Side-chain swaps in a minibinder against alkylmercury lyase

The target was bacterial alkylmercury lyase.

Target sequence: MIVPGRRRTTRACYKPCRMAEPRLMDRMFQRIMRGLVETGRAPHYAELARALGLSTDEGRLILHDVMQAYPIGWLHPETDYIASFPPLNNLPTQYRISARGEQRWFAQCGFEATSVTWLFPGETVRIDAPCLDCGDPVTVEMRDGRITWLDPPEIVGHLNYGFGASRGKPQFL

Starting minibinder sequence: MDDDDDDDDGTVSLRRIFRDFSRRLARIFGRLWRLDDDDDDDESLFAEYRRLFSAIIFYFHIRR

This is the structural model for those sequences.
Amino acid sequence: MIVPGRRRTTRACYKPCRMAEPRLMDRMFQRIMRGLVETGRAPHYAELARALGLSTDEGRLILHDVMQAYPIGWLHPETDYIASFPPLNNLPTQYRISARGEQRWFAQCGFEATSVTWLFPGETVRIDAPCLDCGDPVTVEMRDGRITWLDPPEIVGHLNYGFGASRGKPQFL
Amino acid sequence: MDDDDDDDDGTVSLRRIFRDFSRRLARIFGRLWRLDDDDDDDESLFAEYRRLFSAIIFYFHIRR
Repeated sequence: MIVPGRRRTTRACYKPCRMAEPRLMDRMFQRIMRGLVETGRAPHYAELARALGLSTDEGRLILHDVMQAYPIGWLHPETDYIASFPPLNNLPTQYRISARGEQRWFAQCGFEATSVTWLFPGETVRIDAPCLDCGDPVTVEMRDGRITWLDPPEIVGHLNYGFGASRGKPQFL
Repeated sequence: MDDDDDDDDGTVSLRRIFRDFSRRLARIFGRLWRLDDDDDDDESLFAEYRRLFSAIIFYFHIRR
């Protein structure tokens, strides 16, 4: 079974088997996250390139290095546009996040959504989502890593990743 | 309602999760906001960050 090259591009993007240097990867990652936090949207790769002092083409390649190394983030299919960069999603989701009086941020699960509190130091972050099973509204408010409000108070996390659950703890604890 | 259930039925306390992760999250996210990134070459910020968000997935559920 053979699937010829990528449908979006006819030119294979040959890269040596080397990723960008770790420091440059960190800088690209920081710029993506800062952009998402500041605006609710991921920056275009040309904006990222300018912020890092790179050519537009270099910025595109470094973005792809980052996305390849981040298996739970992805680009919109056949584009260079960021679709998901956990803990934030570039499109609206069921996990709606408000800060600074605006609902501009979105996550894909409860861990991602609650982690966002650390991206907004000193601010109250509000998360609105439907209950996994019944759809009733759930509200969680957090400030500086602390849960300050649960409505309803019976909210728990449902572990849907089989990894570690049979042991009573997440694997990396 | 501060019920500290272990995940014997696939559920986990929200407060307990953040007790377990808060130092790591605070350190990682503190590095995002530093103006100068003149760090040593111990561990890449991105490498640490991606491993964290690959480790646990949960969804909000109302326990009845």

All structures and binding effects described here were predicted by computation, and none was measured.

1. The first mutant changed aspartate 7 to lysine, isoleucine 56 to methionine and arginine 64 to phenylalanine, and came out behind the starting design in the prediction. Position 7 made no lasting contact either way. Met56 kept the target's Phe111 and Leu159 but lost Pro170, while Phe64 gave up a salt bridge to the target's Asp136. Either loss could have contributed.

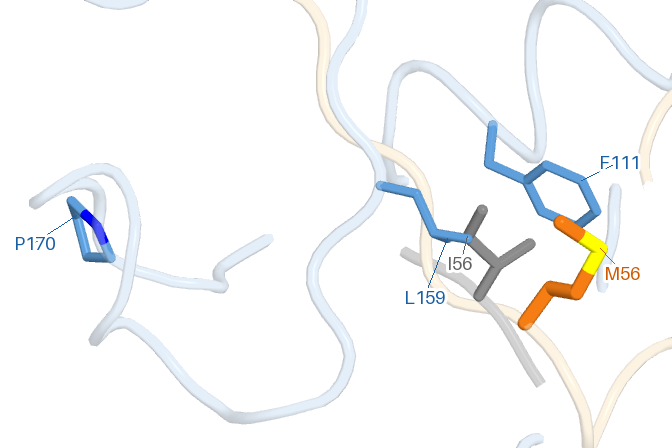
Isoleucine 56 to methionine beside target Phe111, Leu159 and Pro170, with the old side chain gray, the new one orange and target residues blue. Only one of the repeated predictions is pictured each time, with dashes for its possible hydrogen bonds; the text follows the consensus of the predictions, so the two can differ.

2. Swapping isoleucine 57 to phenylalanine, tyrosine 59 to histidine and histidine 61 to lysine left the prediction about level with the incumbent, still the starting design. Along the binder's second strand, His59 gained a hydrogen bond to the target's Tyr95 but stopped touching Asn160, and Lys61 turned a hydrogen bond with the target's Asp133 into a salt bridge. All three positions kept their backbone pairing, which may explain the tolerance.

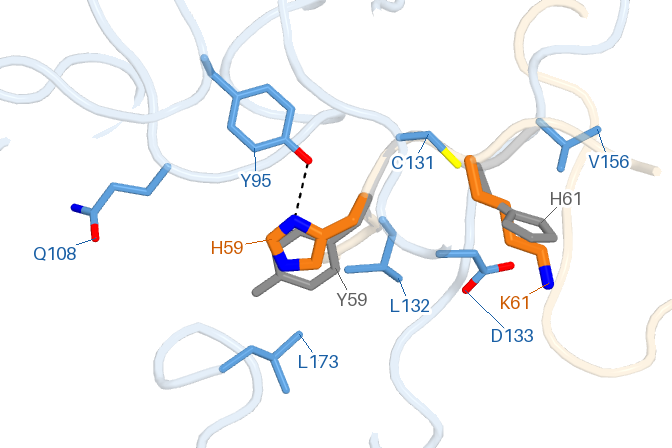
Tyrosine 59 to histidine and histidine 61 to lysine, with target Tyr95, Leu132, Asp133 and Val156.

3. With leucine 14 to tyrosine, phenylalanine 46 to leucine and phenylalanine 53 to serine, the mutant fell behind in the prediction and could not be placed reliably on the target. Leu14 had lain against the target's Ile155 and Val156, Phe46 against a patch including Val66 and Tyr70, and Phe53 against Pro87 and Phe111. Serine would leave much of that last site unfilled, although no single swap could be blamed.

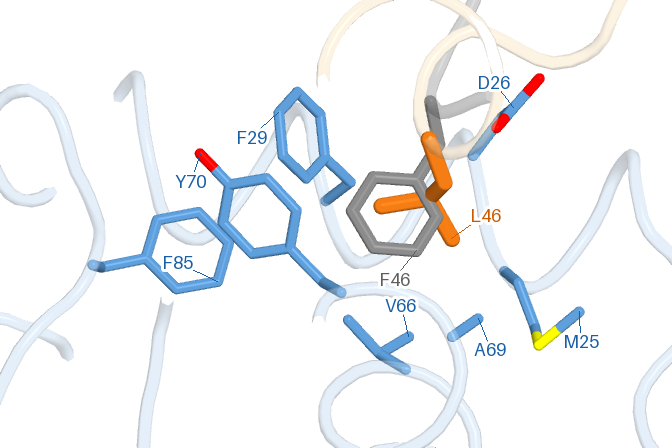
Phenylalanine 46 to leucine, with target Met25, Phe29, Val66 and Tyr70.

4. Phenylalanine 46 to aspartate, isoleucine 57 to valine and histidine 61 to lysine together came out ahead in the prediction, and this mutant became the incumbent. Lys61 formed the salt bridge to the target's Asp133 and reached His158, while Val57 added packing on the target's Asn160. Asp46, in the second helix, kept only the target's Tyr70 from the former patch, suggesting that a ring was dispensable there. Lys61 had also appeared in the level second mutant, so its salt bridge could not simply be credited.

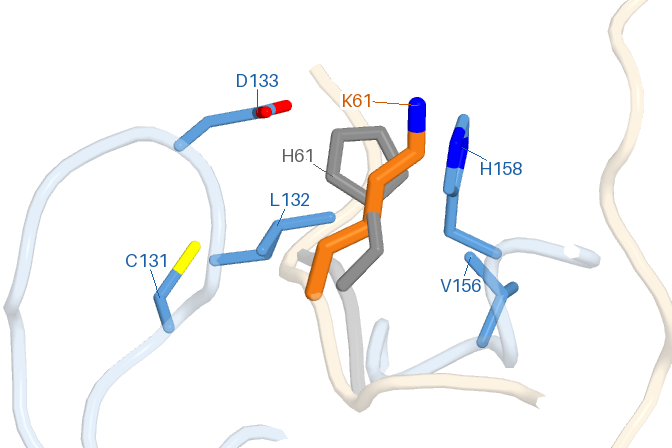
Histidine 61 to lysine, with target Asp133, Val156 and His158.

5. The prediction put leucine 25 to tyrosine, leucine 32 to phenylalanine and aspartate 37 to threonine far behind the incumbent. In the first helix, Tyr25 still met the target's Phe111 and Trp118, and Phe32 extended its packing to the target's Gln30, Arg34 and Leu119. Position 37 remained peripheral. Elsewhere, binder Phe53 lost the target's Pro86 and binder Ile56 lost Pro170. The larger side chains may have shifted the fit, but the contacts hardly accounted for so large a drop.

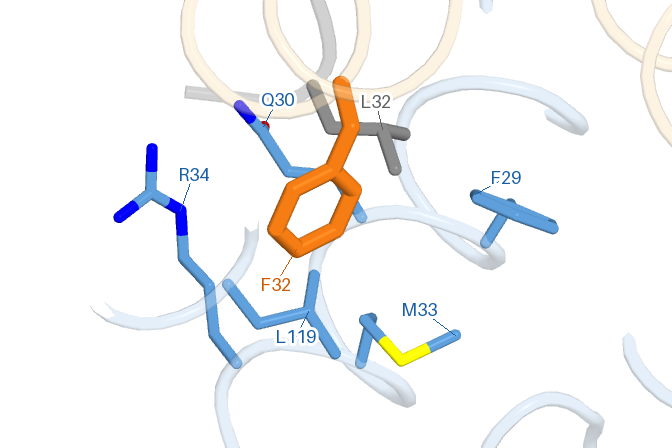
Leucine 32 to phenylalanine, with target Phe29, Gln30, Met33 and Leu119.

6. A mutant carrying valine 12 to histidine, tyrosine 49 to glutamate and lysine 61 to tryptophan also trailed far behind in the prediction, with no dependable binding arrangement. Val12, in the first strand, had paired with the target's Gly157 and touched Leu159, and Tyr49 had rested among the target's Phe29, Tyr70, Ile72 and Pro86. A charge would suit that largely nonpolar site poorly, and tryptophan could not replace the salt bridge of Lys61.

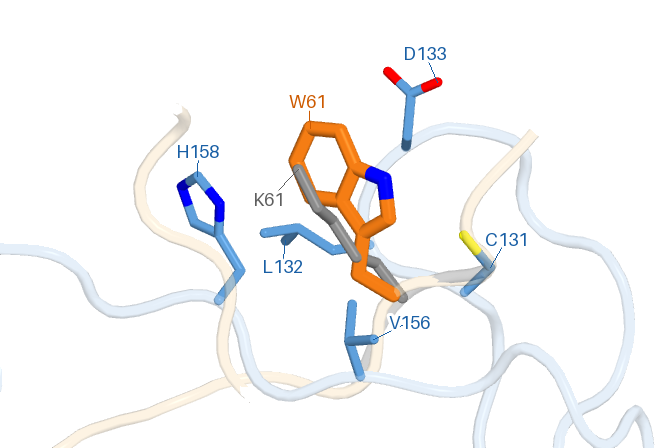
Lysine 61 to tryptophan, with target Asp133, Val156 and His158.

7. Changing leucine 14 to tyrosine, phenylalanine 58 to glutamine and arginine 63 to glutamine left the design far behind in the prediction and its position uncertain. Phe58 had packed on the target's Gly110, Phe111, Gly157 and Leu159, a surface offering little to a polar side chain. Arg63 had bonded to the target's Glu154 through its backbone, which glutamine could also do. Tyr14 had now twice accompanied an unresolved complex, perhaps through excess bulk.

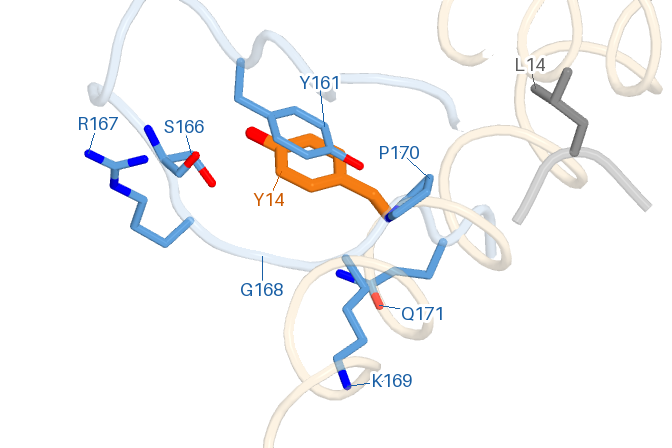
Leucine 14 to tyrosine, laid onto the earlier design's pose, with target Tyr161, Ser166 and Pro170.

8. Threonine 11 to tryptophan, arginine 15 to leucine and leucine 32 to serine came out far behind in the prediction, again without a trustworthy placement. Thr11 had touched the target's Val156, Arg15 its Ile147, and Leu32 its Phe29 and Met33. Serine plausibly left that last hydrophobic pair uncovered, though the other swaps may have mattered as much.

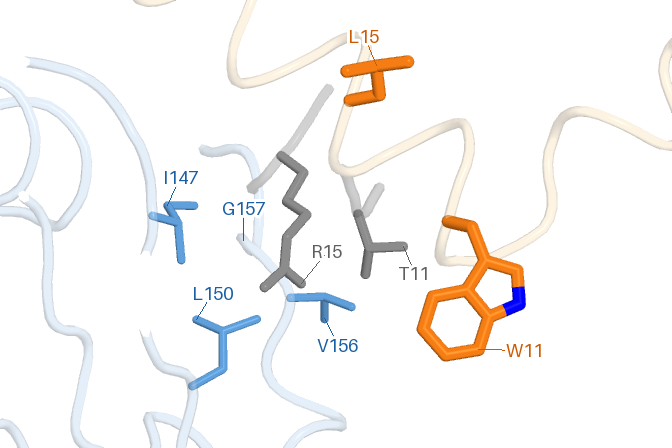
Threonine 11 to tryptophan and arginine 15 to leucine, laid onto the earlier design's pose, with target Ile147 and Val156.

9. Combining arginine 24 to valine, isoleucine 56 to valine and phenylalanine 58 to methionine put the mutant behind in the prediction. Met58 reproduced the ring's contacts, but Val24 no longer reached the target's Leu173, and Val56 kept the target's Phe111 while losing Pro170 and Phe172. The shorter side chains probably loosened the hold on the target's C-terminal loop.

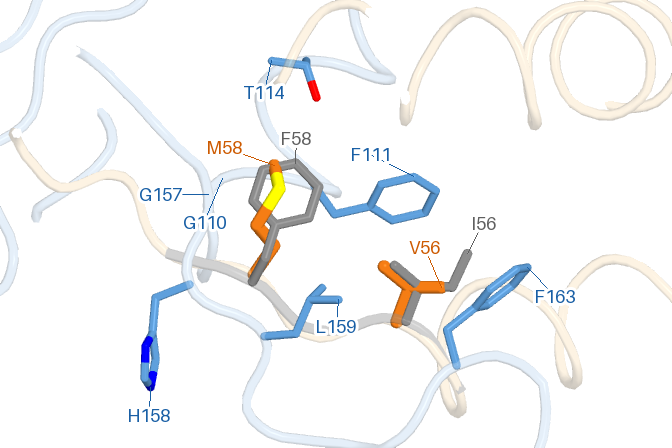
Phenylalanine 58 to methionine and isoleucine 56 to valine, with target Gly110, Phe111 and Leu159.

10. The swaps arginine 34 to histidine, leucine 52 to histidine and isoleucine 62 to leucine finished far behind in the prediction, and no convincing complex emerged. Arg34 had made only a backbone hydrogen bond to the target's Gln30. Leu52 had packed on the target's Phe111 and Phe172, and Ile62 on its Cys131, Val138 and Pro152. Added polarity at 52 or altered branching at 62 could have disturbed these nonpolar sites.

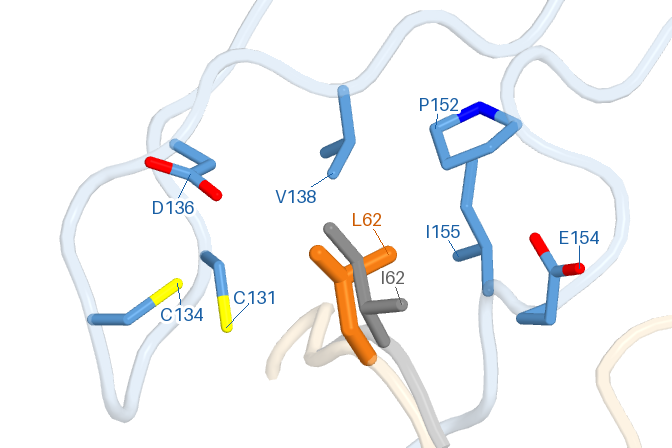
Isoleucine 62 to leucine, with target Cys131, Val138 and Pro152.

11. Tyrosine 49 to phenylalanine, serine 54 to alanine and tyrosine 59 to aspartate came out far ahead in the prediction, giving a new incumbent. Asp59 traded packing on the target's Tyr95 and Cys109 for hydrogen bonds to Tyr95 and Asn160, while staying paired with His158. Phe49 retained the target's Phe29 and Tyr70 but lost Ile72 and Pro86, and position 54 only grazed the target before and after. A short hydrogen-bond acceptor at 59 and a less polar ring at 49 were both plausible causes, but neither was tested alone.

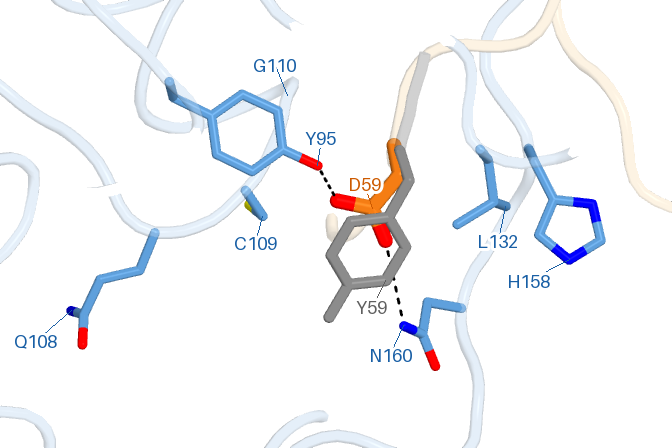
Tyrosine 59 to aspartate, with target Tyr95, Leu132, His158 and Asn160.

12. Against this incumbent, phenylalanine 49 to tryptophan, valine 57 to isoleucine and phenylalanine 60 to alanine landed far behind in the prediction. Trp49 and Ile57 both touched more of the target. Ala60, however, kept only backbone hydrogen bonds, vacating a pocket lined by the target's Tyr95, Ile127, Ala129, Val138, Val140 and Ile155. That cavity was the likeliest cause.

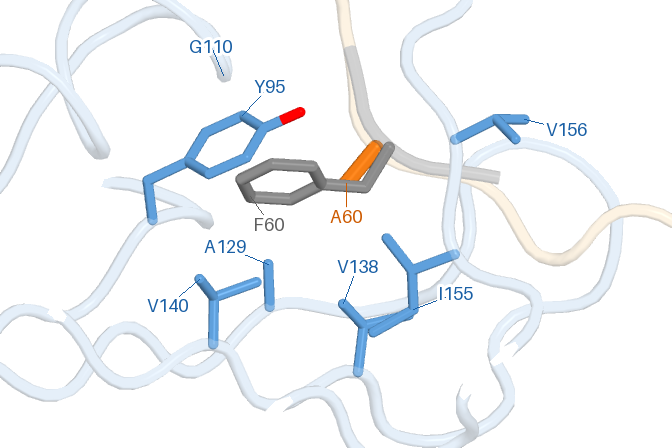
Phenylalanine 60 to alanine, with target Tyr95, Val138, Val140 and Ile155.

13. Leucine 25 to lysine, leucine 32 to phenylalanine and leucine 35 to arginine yielded a mutant far behind in the prediction, with an unsettled binding position. Leu35 had made no persistent contact. Lys25 put a charge where leucine had met the target's Phe111 and Trp118, probably at a cost, and Phe32 repeated a swap from the unfavorable fifth mutant.

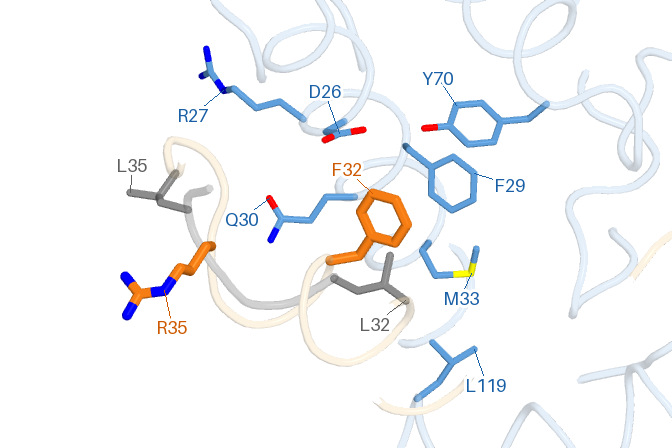
Leucine 32 to phenylalanine and leucine 35 to arginine, with target Phe29, Gln30 and Met33.

14. The prediction likewise placed serine 22 to tryptophan, leucine 25 to lysine and arginine 63 to glutamine far behind. Trp22 packed on the target's Trp118, which serine had only brushed, and Gln63 preserved the arginine's contacts. Lys25 still lay against the target's Phe111 and Trp118, but binder Phe18 lost its contact with Phe111. Partial burial of the lysine's charge may have outweighed the added packing.

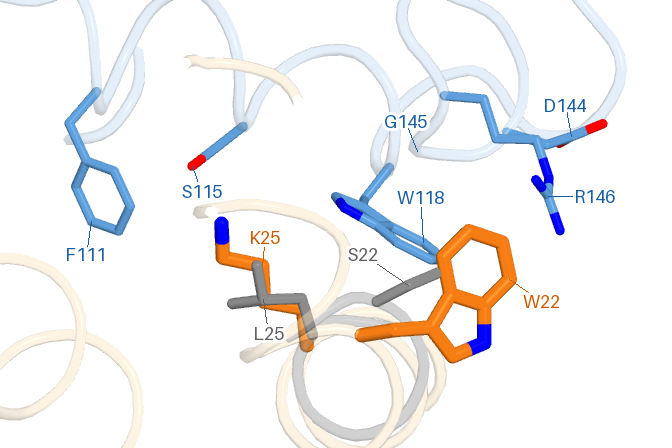
Leucine 25 to lysine and serine 22 to tryptophan, with target Phe111, Ser115 and Trp118.

15. With threonine 11 to serine, leucine 32 to lysine and alanine 55 to asparagine, the design came out far behind in the prediction. Ser11 still touched the target's Val156. Lys32 gained a salt bridge to the target's Asp26 but left Met33, while binder Arg31 lost its own bridge to Asp26. Asn55 lost the target's Phe172. The mutant thus seemed to surrender hydrophobic packing merely to exchange one ion pair for another.

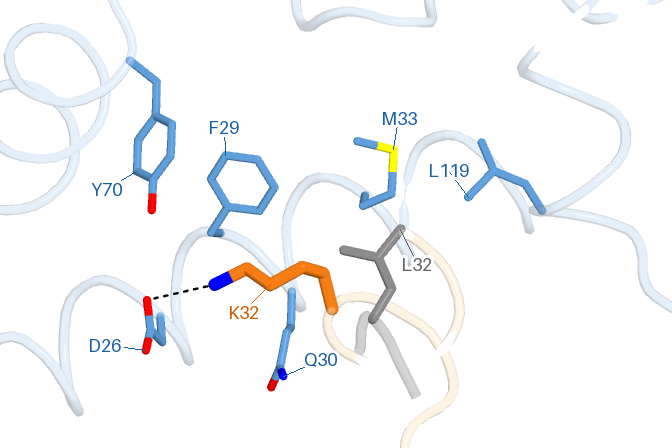
Leucine 32 to lysine, with target Asp26, Phe29 and Met33.

16. Glycine 10 to serine, threonine 11 to leucine and phenylalanine 60 to methionine drew roughly even in the prediction, and the incumbent stayed. Ser10 kept the backbone bond to the target's Leu159, and Leu11 added the target's His158. Met60 reached less of the pocket but still packed on the target's Tyr95, Gly110, Val138 and Val140, apparently filling enough of the space that alanine had left empty.

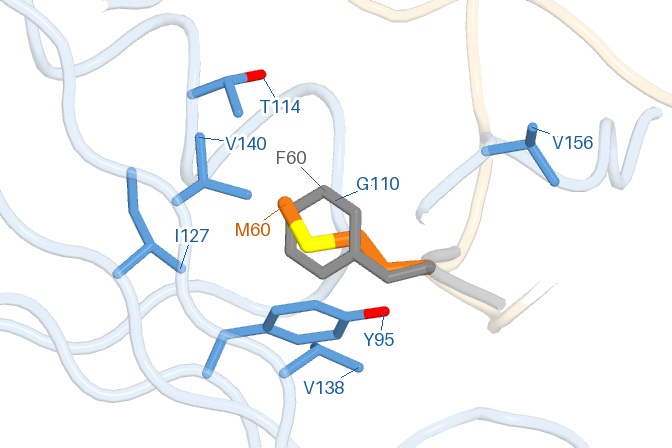
Phenylalanine 60 to methionine, with target Tyr95, Val138 and Val140.

17. Swapping aspartate 6 to asparagine, phenylalanine 21 to leucine and leucine 25 to phenylalanine made little difference in the prediction. Position 6 stayed clear of the target. Leu21 moved from the target's Phe172 and Leu173 to Phe111, and Phe25 added the target's Ser115 to Phe111 and Trp118. Since the tyrosine and lysine mutants had trailed, polarity at 25 seemed more troublesome than size, although Leu21 may have made room for the ring.

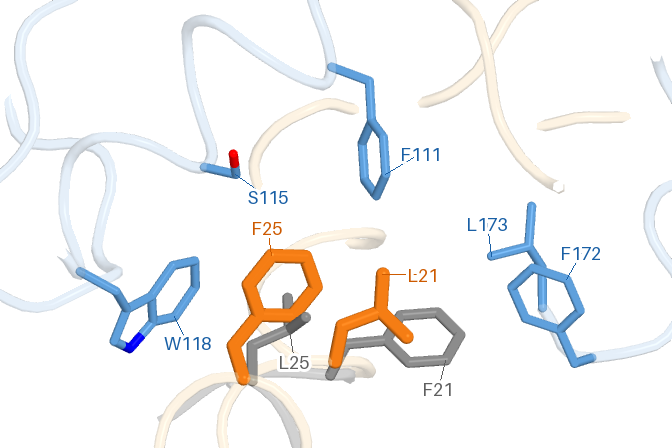
Leucine 25 to phenylalanine and phenylalanine 21 to leucine, with target Phe111, Trp118 and Phe172.

The best design was the eleventh mutant, far ahead of the start in the prediction and with a confidently modelled interface. It carried Asp46, Val57 and Lys61 from the fourth mutant, together with Phe49, Ala54 and Asp59.

Final sequence: MDDDDDDDDGTVSLRRIFRDFSRRLARIFGRLWRLDDDDDDDESLDAEFRRLFAAIVFDFKIRR

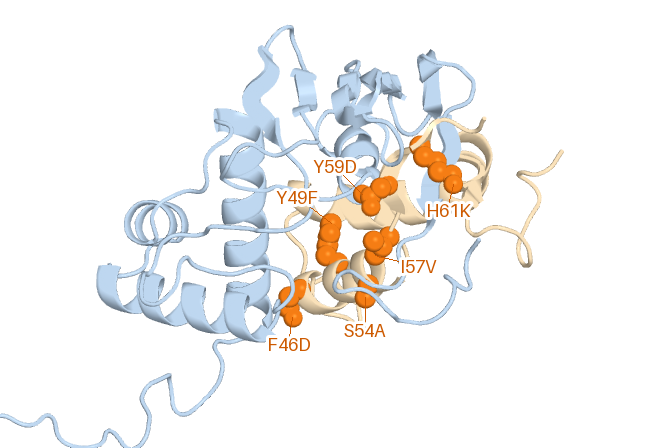
The final complex, with the target pale blue, the binder pale orange and side chains that differ from the start as orange spheres.

Because swaps always came in groups, the preferences at single positions remained inferences. The predictions favored a binder whose strands paired with the target's backbone, above all along Val156 to Asn160. On the second strand they favored hydrophobic side chains at binder positions 58 and 62, and phenylalanine or methionine at 60 to fill the pocket around the target's Val138 and Val140. Polar partners belonged between these, with aspartate at 59 facing the target's Tyr95 and Asn160, and lysine at 61 facing its Asp133.

Around the target's Phe111, the predictions favored a nonpolar surface formed by binder Phe18, Leu52, Phe53, Ile56 and leucine or phenylalanine at 25. They also favored Leu14 near the target's Val156, Leu32 against its Phe29 and Met33, and Phe49 against its Phe29 and Tyr70. The changes to avoid, as modelled, were emptying the pocket at 60, placing polar or charged groups at 25, 52, 53 or 58, putting a charge or tryptophan at 49, and replacing Leu14, Leu32 or Ile56 with the residues tried. Extra contacts from a bulkier side chain did not by themselves improve predicted binding.